Q: The target is the IrrE N-terminal-like domain-containing protein from Bacillota: MNILGTDYSIFSSNVTKDKDLDGLGGYTDFDAKEIVINSEIDTVTRKNTIVRHEIIHAFLYESGLDVSSWGRNEEIVDWIALQFPKLMEVFNELKCI

The starting antibody Fv, numbered sequentially along each chain, is: VH: DVQLQESGPSLVKPSQTLSLTCSVTGDSISSQLWSWIRKFPGNRLEYMGYVYNEYYHKYNPSLKSRISITRDTSKNQYYLDLNSVTTEDTATYYCANYGGEYWGQGTLVTVSA VL: DIVLTQSPATLSVTPGNSVSLSCRASQSVSRFLHWYQQKSHESPRLLIKAATILESGIPSRFSGSGSGTDFTLSINSVETEDFGMYFCQQDRKRSATFGGGTKLEIK

A: All structures and binding changes here are computed predictions, unconfirmed by measurement.

Q: L:R94, in CDR-L3, hydrogen-bonds to target H57 and forms a salt bridge with target E74. What would you expect L:R94->L to do to binding?

A: Probably weaken it greatly. No reliable bound structure emerges. Leucine may be a poor fit beside this acidic surface.

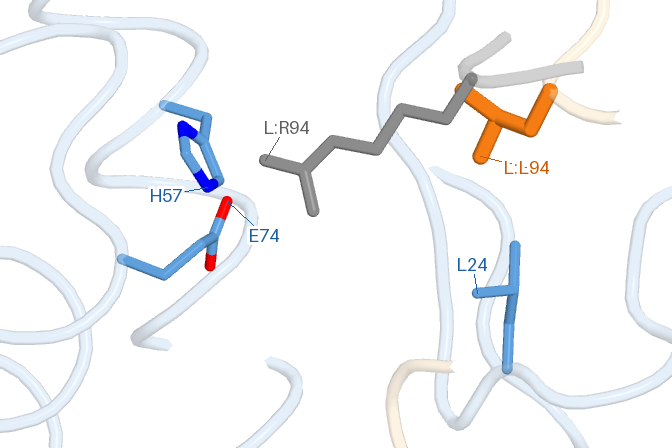
L:R94->L near target L24, H57 and E74, with the old side chain gray, the new one orange and target residues blue. These views use one predicted model apiece and draw its polar contacts as dashes; some don't hold up in repeat predictions, and the text doesn't count them.

Q: If we instead replace that arginine through L:R94->K, should the binder improve?

A: No meaningful change is expected. Lysine retains the E74 bridge, while the bond to target H57 disappears, as does one from L:R31 to target Y61. Positive charge seems sufficient here.

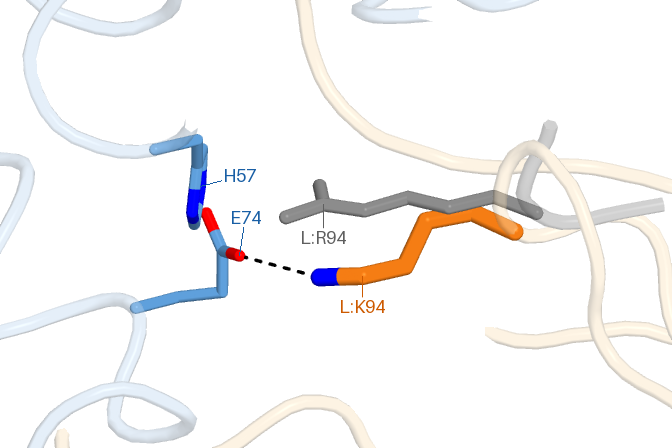
L:R94->K near target H57 and E74.

Q: H:Y55, in CDR-H2, pairs backbones with target G25 and rests against R46 and I50. Relative to the parent sequence, is H:Y55->Q tighter or looser?

A: Predicted to be far looser, with no dependable docking. Glutamine probably cannot replace the ring's broad contact with that helix.

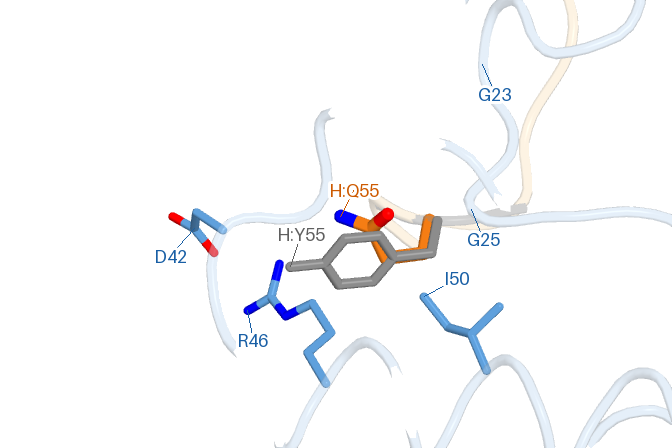
H:Y55->Q near target G25, R46 and I50.

Q: H:Y56 lies against target H53 and hydrogen-bonds to E54, L:R92 forms salt bridges with target D29 and D31, and H:E101 has no stable contact. What should H:Y56->T/H:E101->L/L:R92->T do?

A: Probably weaken binding sharply. The complex cannot be placed confidently. Short threonines may fall short of both acidic patches, but no single mutation can be blamed.

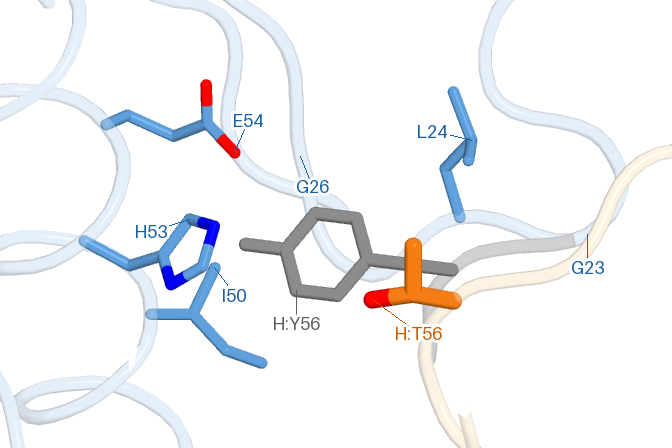
H:Y56->T near target I50, H53 and E54.

Q: H:G99, in CDR-H3, only grazes target R72. If we change it along with those two CDR-H2 tyrosines, in H:Y55->Q/H:Y56->R/H:G99->A, should we expect improvement?

A: No, expect little change. H:Q55 keeps target G25 and R46 but loses I50. H:R56 hydrogen-bonds to target H53 and bridges to E54 and E74, and H:A99 meets R72. Since the glutamine alone fares so badly, its companions apparently compensate.

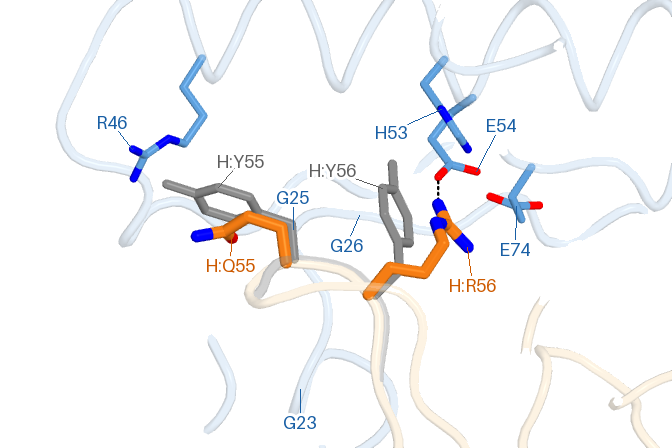
H:Y55->Q and H:Y56->R near target R46, H53, E54 and E74.

Q: Taking that glycine near target R72 alone, is H:G99->Y tighter or looser than the parent sequence?

A: Tighter, by prediction, and it becomes the parent sequence. Tyrosine settles against target R72, plausibly because an aromatic face suits arginine's flat, charged end. The gain comes although L:R94 loses its bond to target H57 and L:R92 fits less closely against D31.

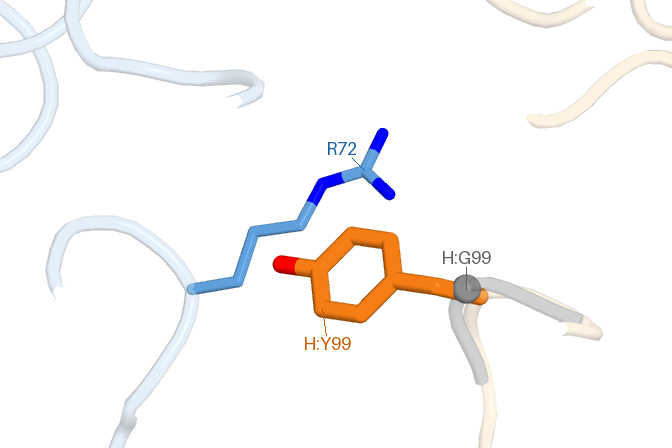
H:G99->Y near target R72.

Q: L:R31 engages target Y61 and D66, L:F32 sits against target F30 and Y61, and L:R94 bridges to E74. What would you expect from L:R31->K/L:F32->V/L:R94->G?

A: Probably weaker binding. L:K31 and L:V32 hold no lasting contact, and L:G94 offers a backbone hydrogen bond to target D20. New bonds elsewhere apparently cannot offset losing the aromatic patch and the salt bridges together.

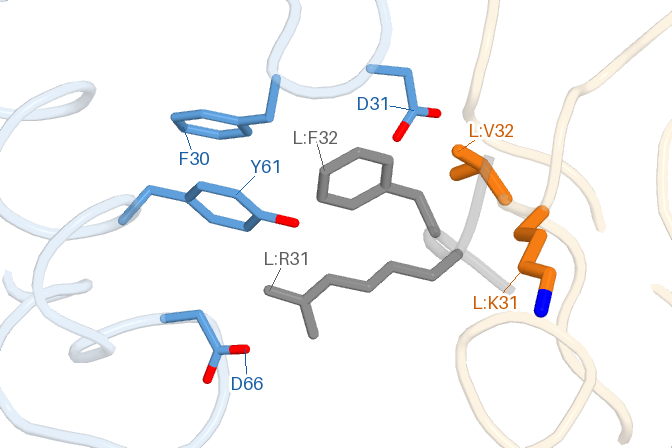
L:R31->K and L:F32->V near target F30, Y61 and D66.

Q: H:S31 pairs backbones with target E74, H:Y50 brushes L24, and H:Y56 engages H53 and E54. Should H:S31->A/H:Y50->V/H:Y56->H improve the binder?

A: No, expect a decline. Histidine still meets target H53 but misses E54, alanine loses the backbone bond, and valine makes no stable contact. The missing hydrogen bonds may explain it, though their effects cannot be separated.

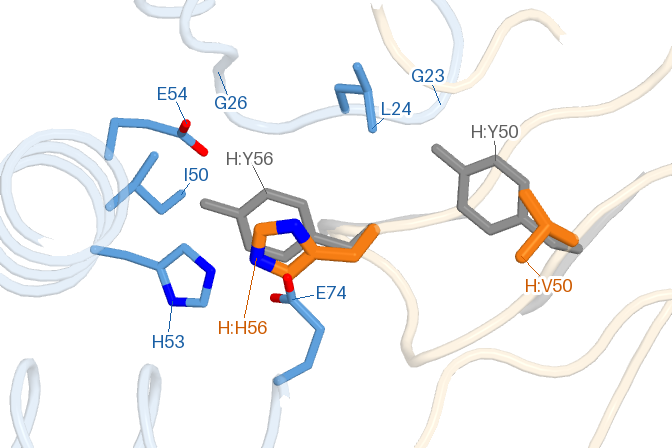
H:Y56->H and H:Y50->V near target L24, H53 and E54.

Q: L:K93 lies along target Y27 and forms salt bridges with D20 and D29. Is L:K93->E tighter or looser?

A: Looser in the prediction. Glutamate puts a negative charge beside both aspartates, probably turning attraction into repulsion.

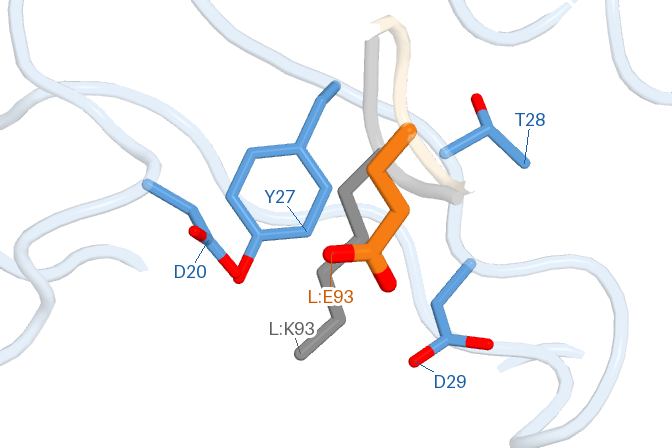
L:K93->E near target D20, Y27 and D29.

Q: H:L33 rests against target E74, while H:Y50 and H:E54 only skim target L24 and G23, respectively. What should H:L33->E/H:Y50->L/H:E54->W do?

A: Probably weaken binding greatly. No trustworthy complex is obtained, so contacts cannot explain it. Repulsion from target E74 or crowding by tryptophan are possibilities.

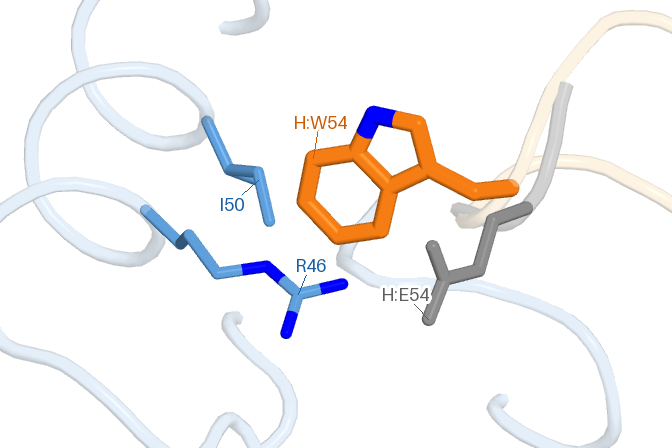
H:E54->W near target R46 and I50.

Q: H:S30 hydrogen-bonds to target E75, H:L33 contacts E74, and H:Y99 covers R72. If we introduce H:S30->G/H:L33->D/H:Y99->G, should binding improve?

A: No, a decline is expected. H:G30 loses its bond, H:D33 sets like charge beside target E74, and H:G99 trades the ring contact for a backbone bond to R72. Undoing the favorable tyrosine probably contributes, as may repulsion.

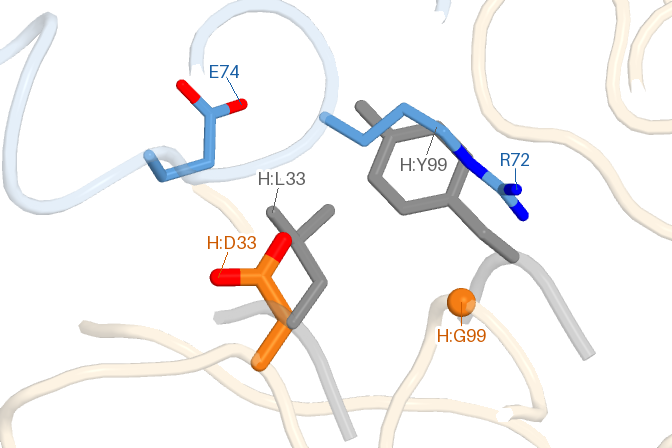
H:L33->D and H:Y99->G near target R72 and E74.

Q: Returning to H:Y55, with its contacts to target G25, R46 and I50, is H:Y55->H tighter or looser?

A: Predicted looser. Histidine preserves the backbone pairing and adds a hydrogen bond to target R46, but leaves I50. Like the glutamine result, this suggests that covering the isoleucine matters.

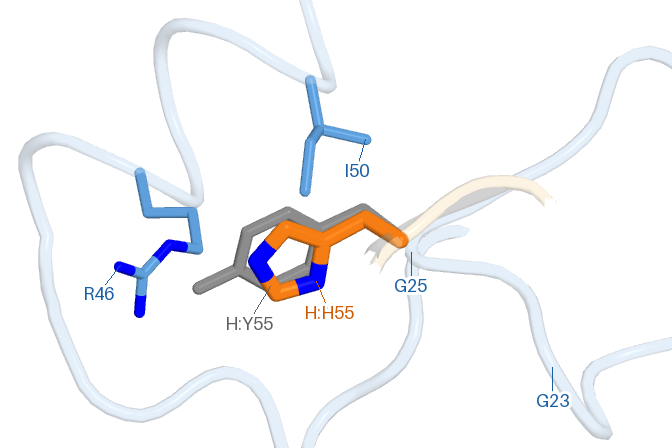
H:Y55->H near target G25, R46 and I50.

Q: H:Y98 has no stable target contact. What would you expect H:Y98->F to do?

A: Probably nothing. Phenylalanine also stays clear, so the hydroxyl seems dispensable. Elsewhere, L:R94 regains its bond to target H57 and L:R31 sits less snugly against Y61. The parent sequence stays.

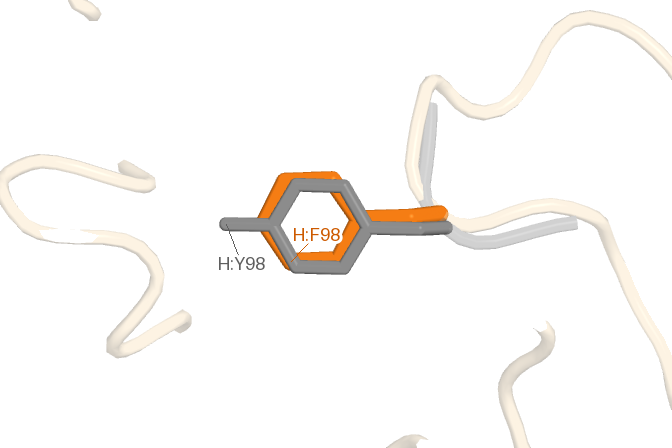
H:Y98->F, with no target residue close enough to draw.

Q: L:V29, in CDR-L1, also lacks a stable contact. Should L:V29->I improve the binder?

A: No meaningful change is expected. Isoleucine remains off the target, and its extra methyl seems easily accommodated.

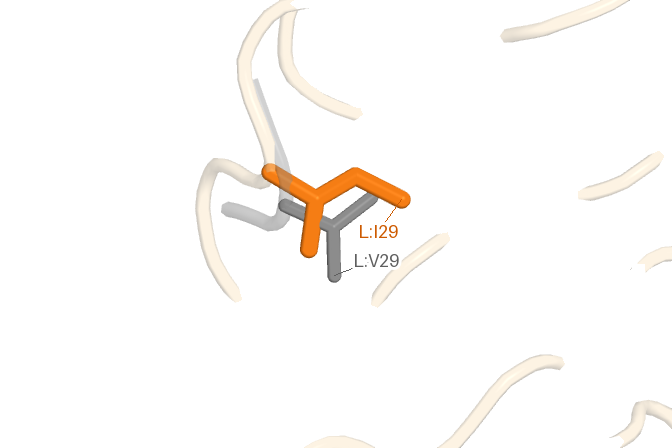
L:V29->I, with no target residue close enough to draw.

Q: H:Y55 and H:Y56 meet target R46, I50, H53 and E54, and L:K93 bridges to D20 and D29. Is H:Y55->H/H:Y56->L/L:K93->R tighter or looser?

A: Far looser by prediction, with no credible bound arrangement. The histidine is already unfavorable alone, and leucine cannot hydrogen-bond to target E54, which may compound the loss. The arginine's own effect is unknown.

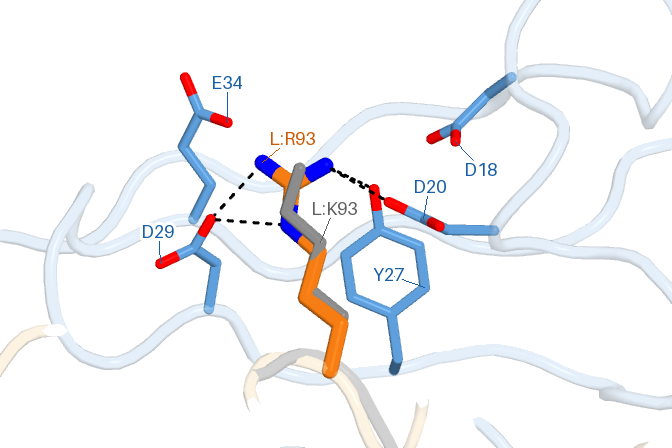
L:K93->R near target D20, Y27 and D29.

Q: H:Q32 just reaches target E74, L:F32 contacts F30 and Y61, and L:R94 bridges to E74. What should H:Q32->H/L:F32->L/L:R94->K do?

A: Probably strengthen binding greatly, and this candidate becomes the parent sequence. H:H32 grazes target R72, L:L32 keeps both aromatic partners, and L:K94 has no lasting contact, so its E74 bridge appears dispensable. L:S28 and L:S30 gain hydrogen bonds to target D31, and L:R31 gains one to the Y61 backbone, while H:K58 loses one to D22. CDR-L1 may seat better, but the contacts do not clearly explain so large a gain, and no one mutation earns the credit.

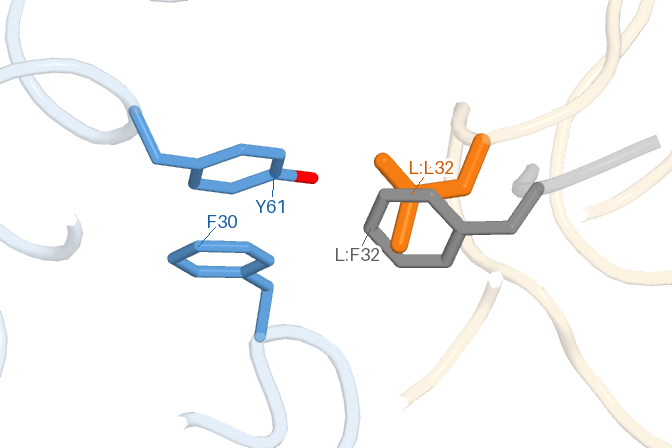
L:F32->L near target F30 and Y61.

Q: Which design is best overall?

A: That last candidate, carrying H:Q32->H/H:G99->Y/L:F32->L/L:R94->K. It is predicted to bind far better than the start, with moderate confidence in the modelled interface: VH: DVQLQESGPSLVKPSQTLSLTCSVTGDSISSHLWSWIRKFPGNRLEYMGYVYNEYYHKYNPSLKSRISITRDTSKNQYYLDLNSVTTEDTATYYCANYYGEYWGQGTLVTVSA VL: DIVLTQSPATLSVTPGNSVSLSCRASQSVSRLLHWYQQKSHESPRLLIKAATILESGIPSRFSGSGSGTDFTLSINSVETEDFGMYFCQQDRKKSATFGGGTKLEIK

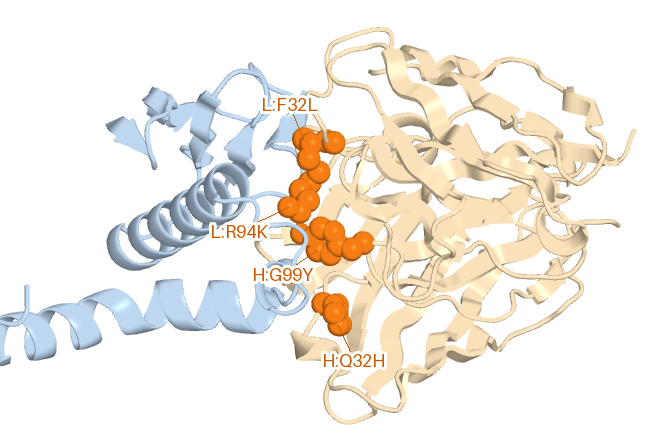
The whole final complex, with the target pale blue, the binder pale orange and side chains that differ from the start as orange spheres.

Q: What does this target want from a binder?

A: The predictions favor positive and hydrogen-bonding side chains facing its acidic surface. L:K93 and L:R92 serve target D20, D29 and D31, L:R31 serves D66, and H:K64 serves D22. Position L:94 accepts arginine or lysine, even without a lasting salt bridge.

They also favor tyrosine at H:55 over target R46 and I50, and at H:99 against R72. H:56 seems to want a long side chain that can bond to target E54, such as tyrosine or possibly arginine. L:32 suits a hydrophobic residue large enough to reach target F30 and Y61, as leucine and phenylalanine do.

The predictions disfavor glutamate at L:93, leucine at L:94, and lone glutamine or histidine substitutions at H:55. Acidic residues at H:33, beside target E74, also look risky, though that evidence comes only from combined mutations.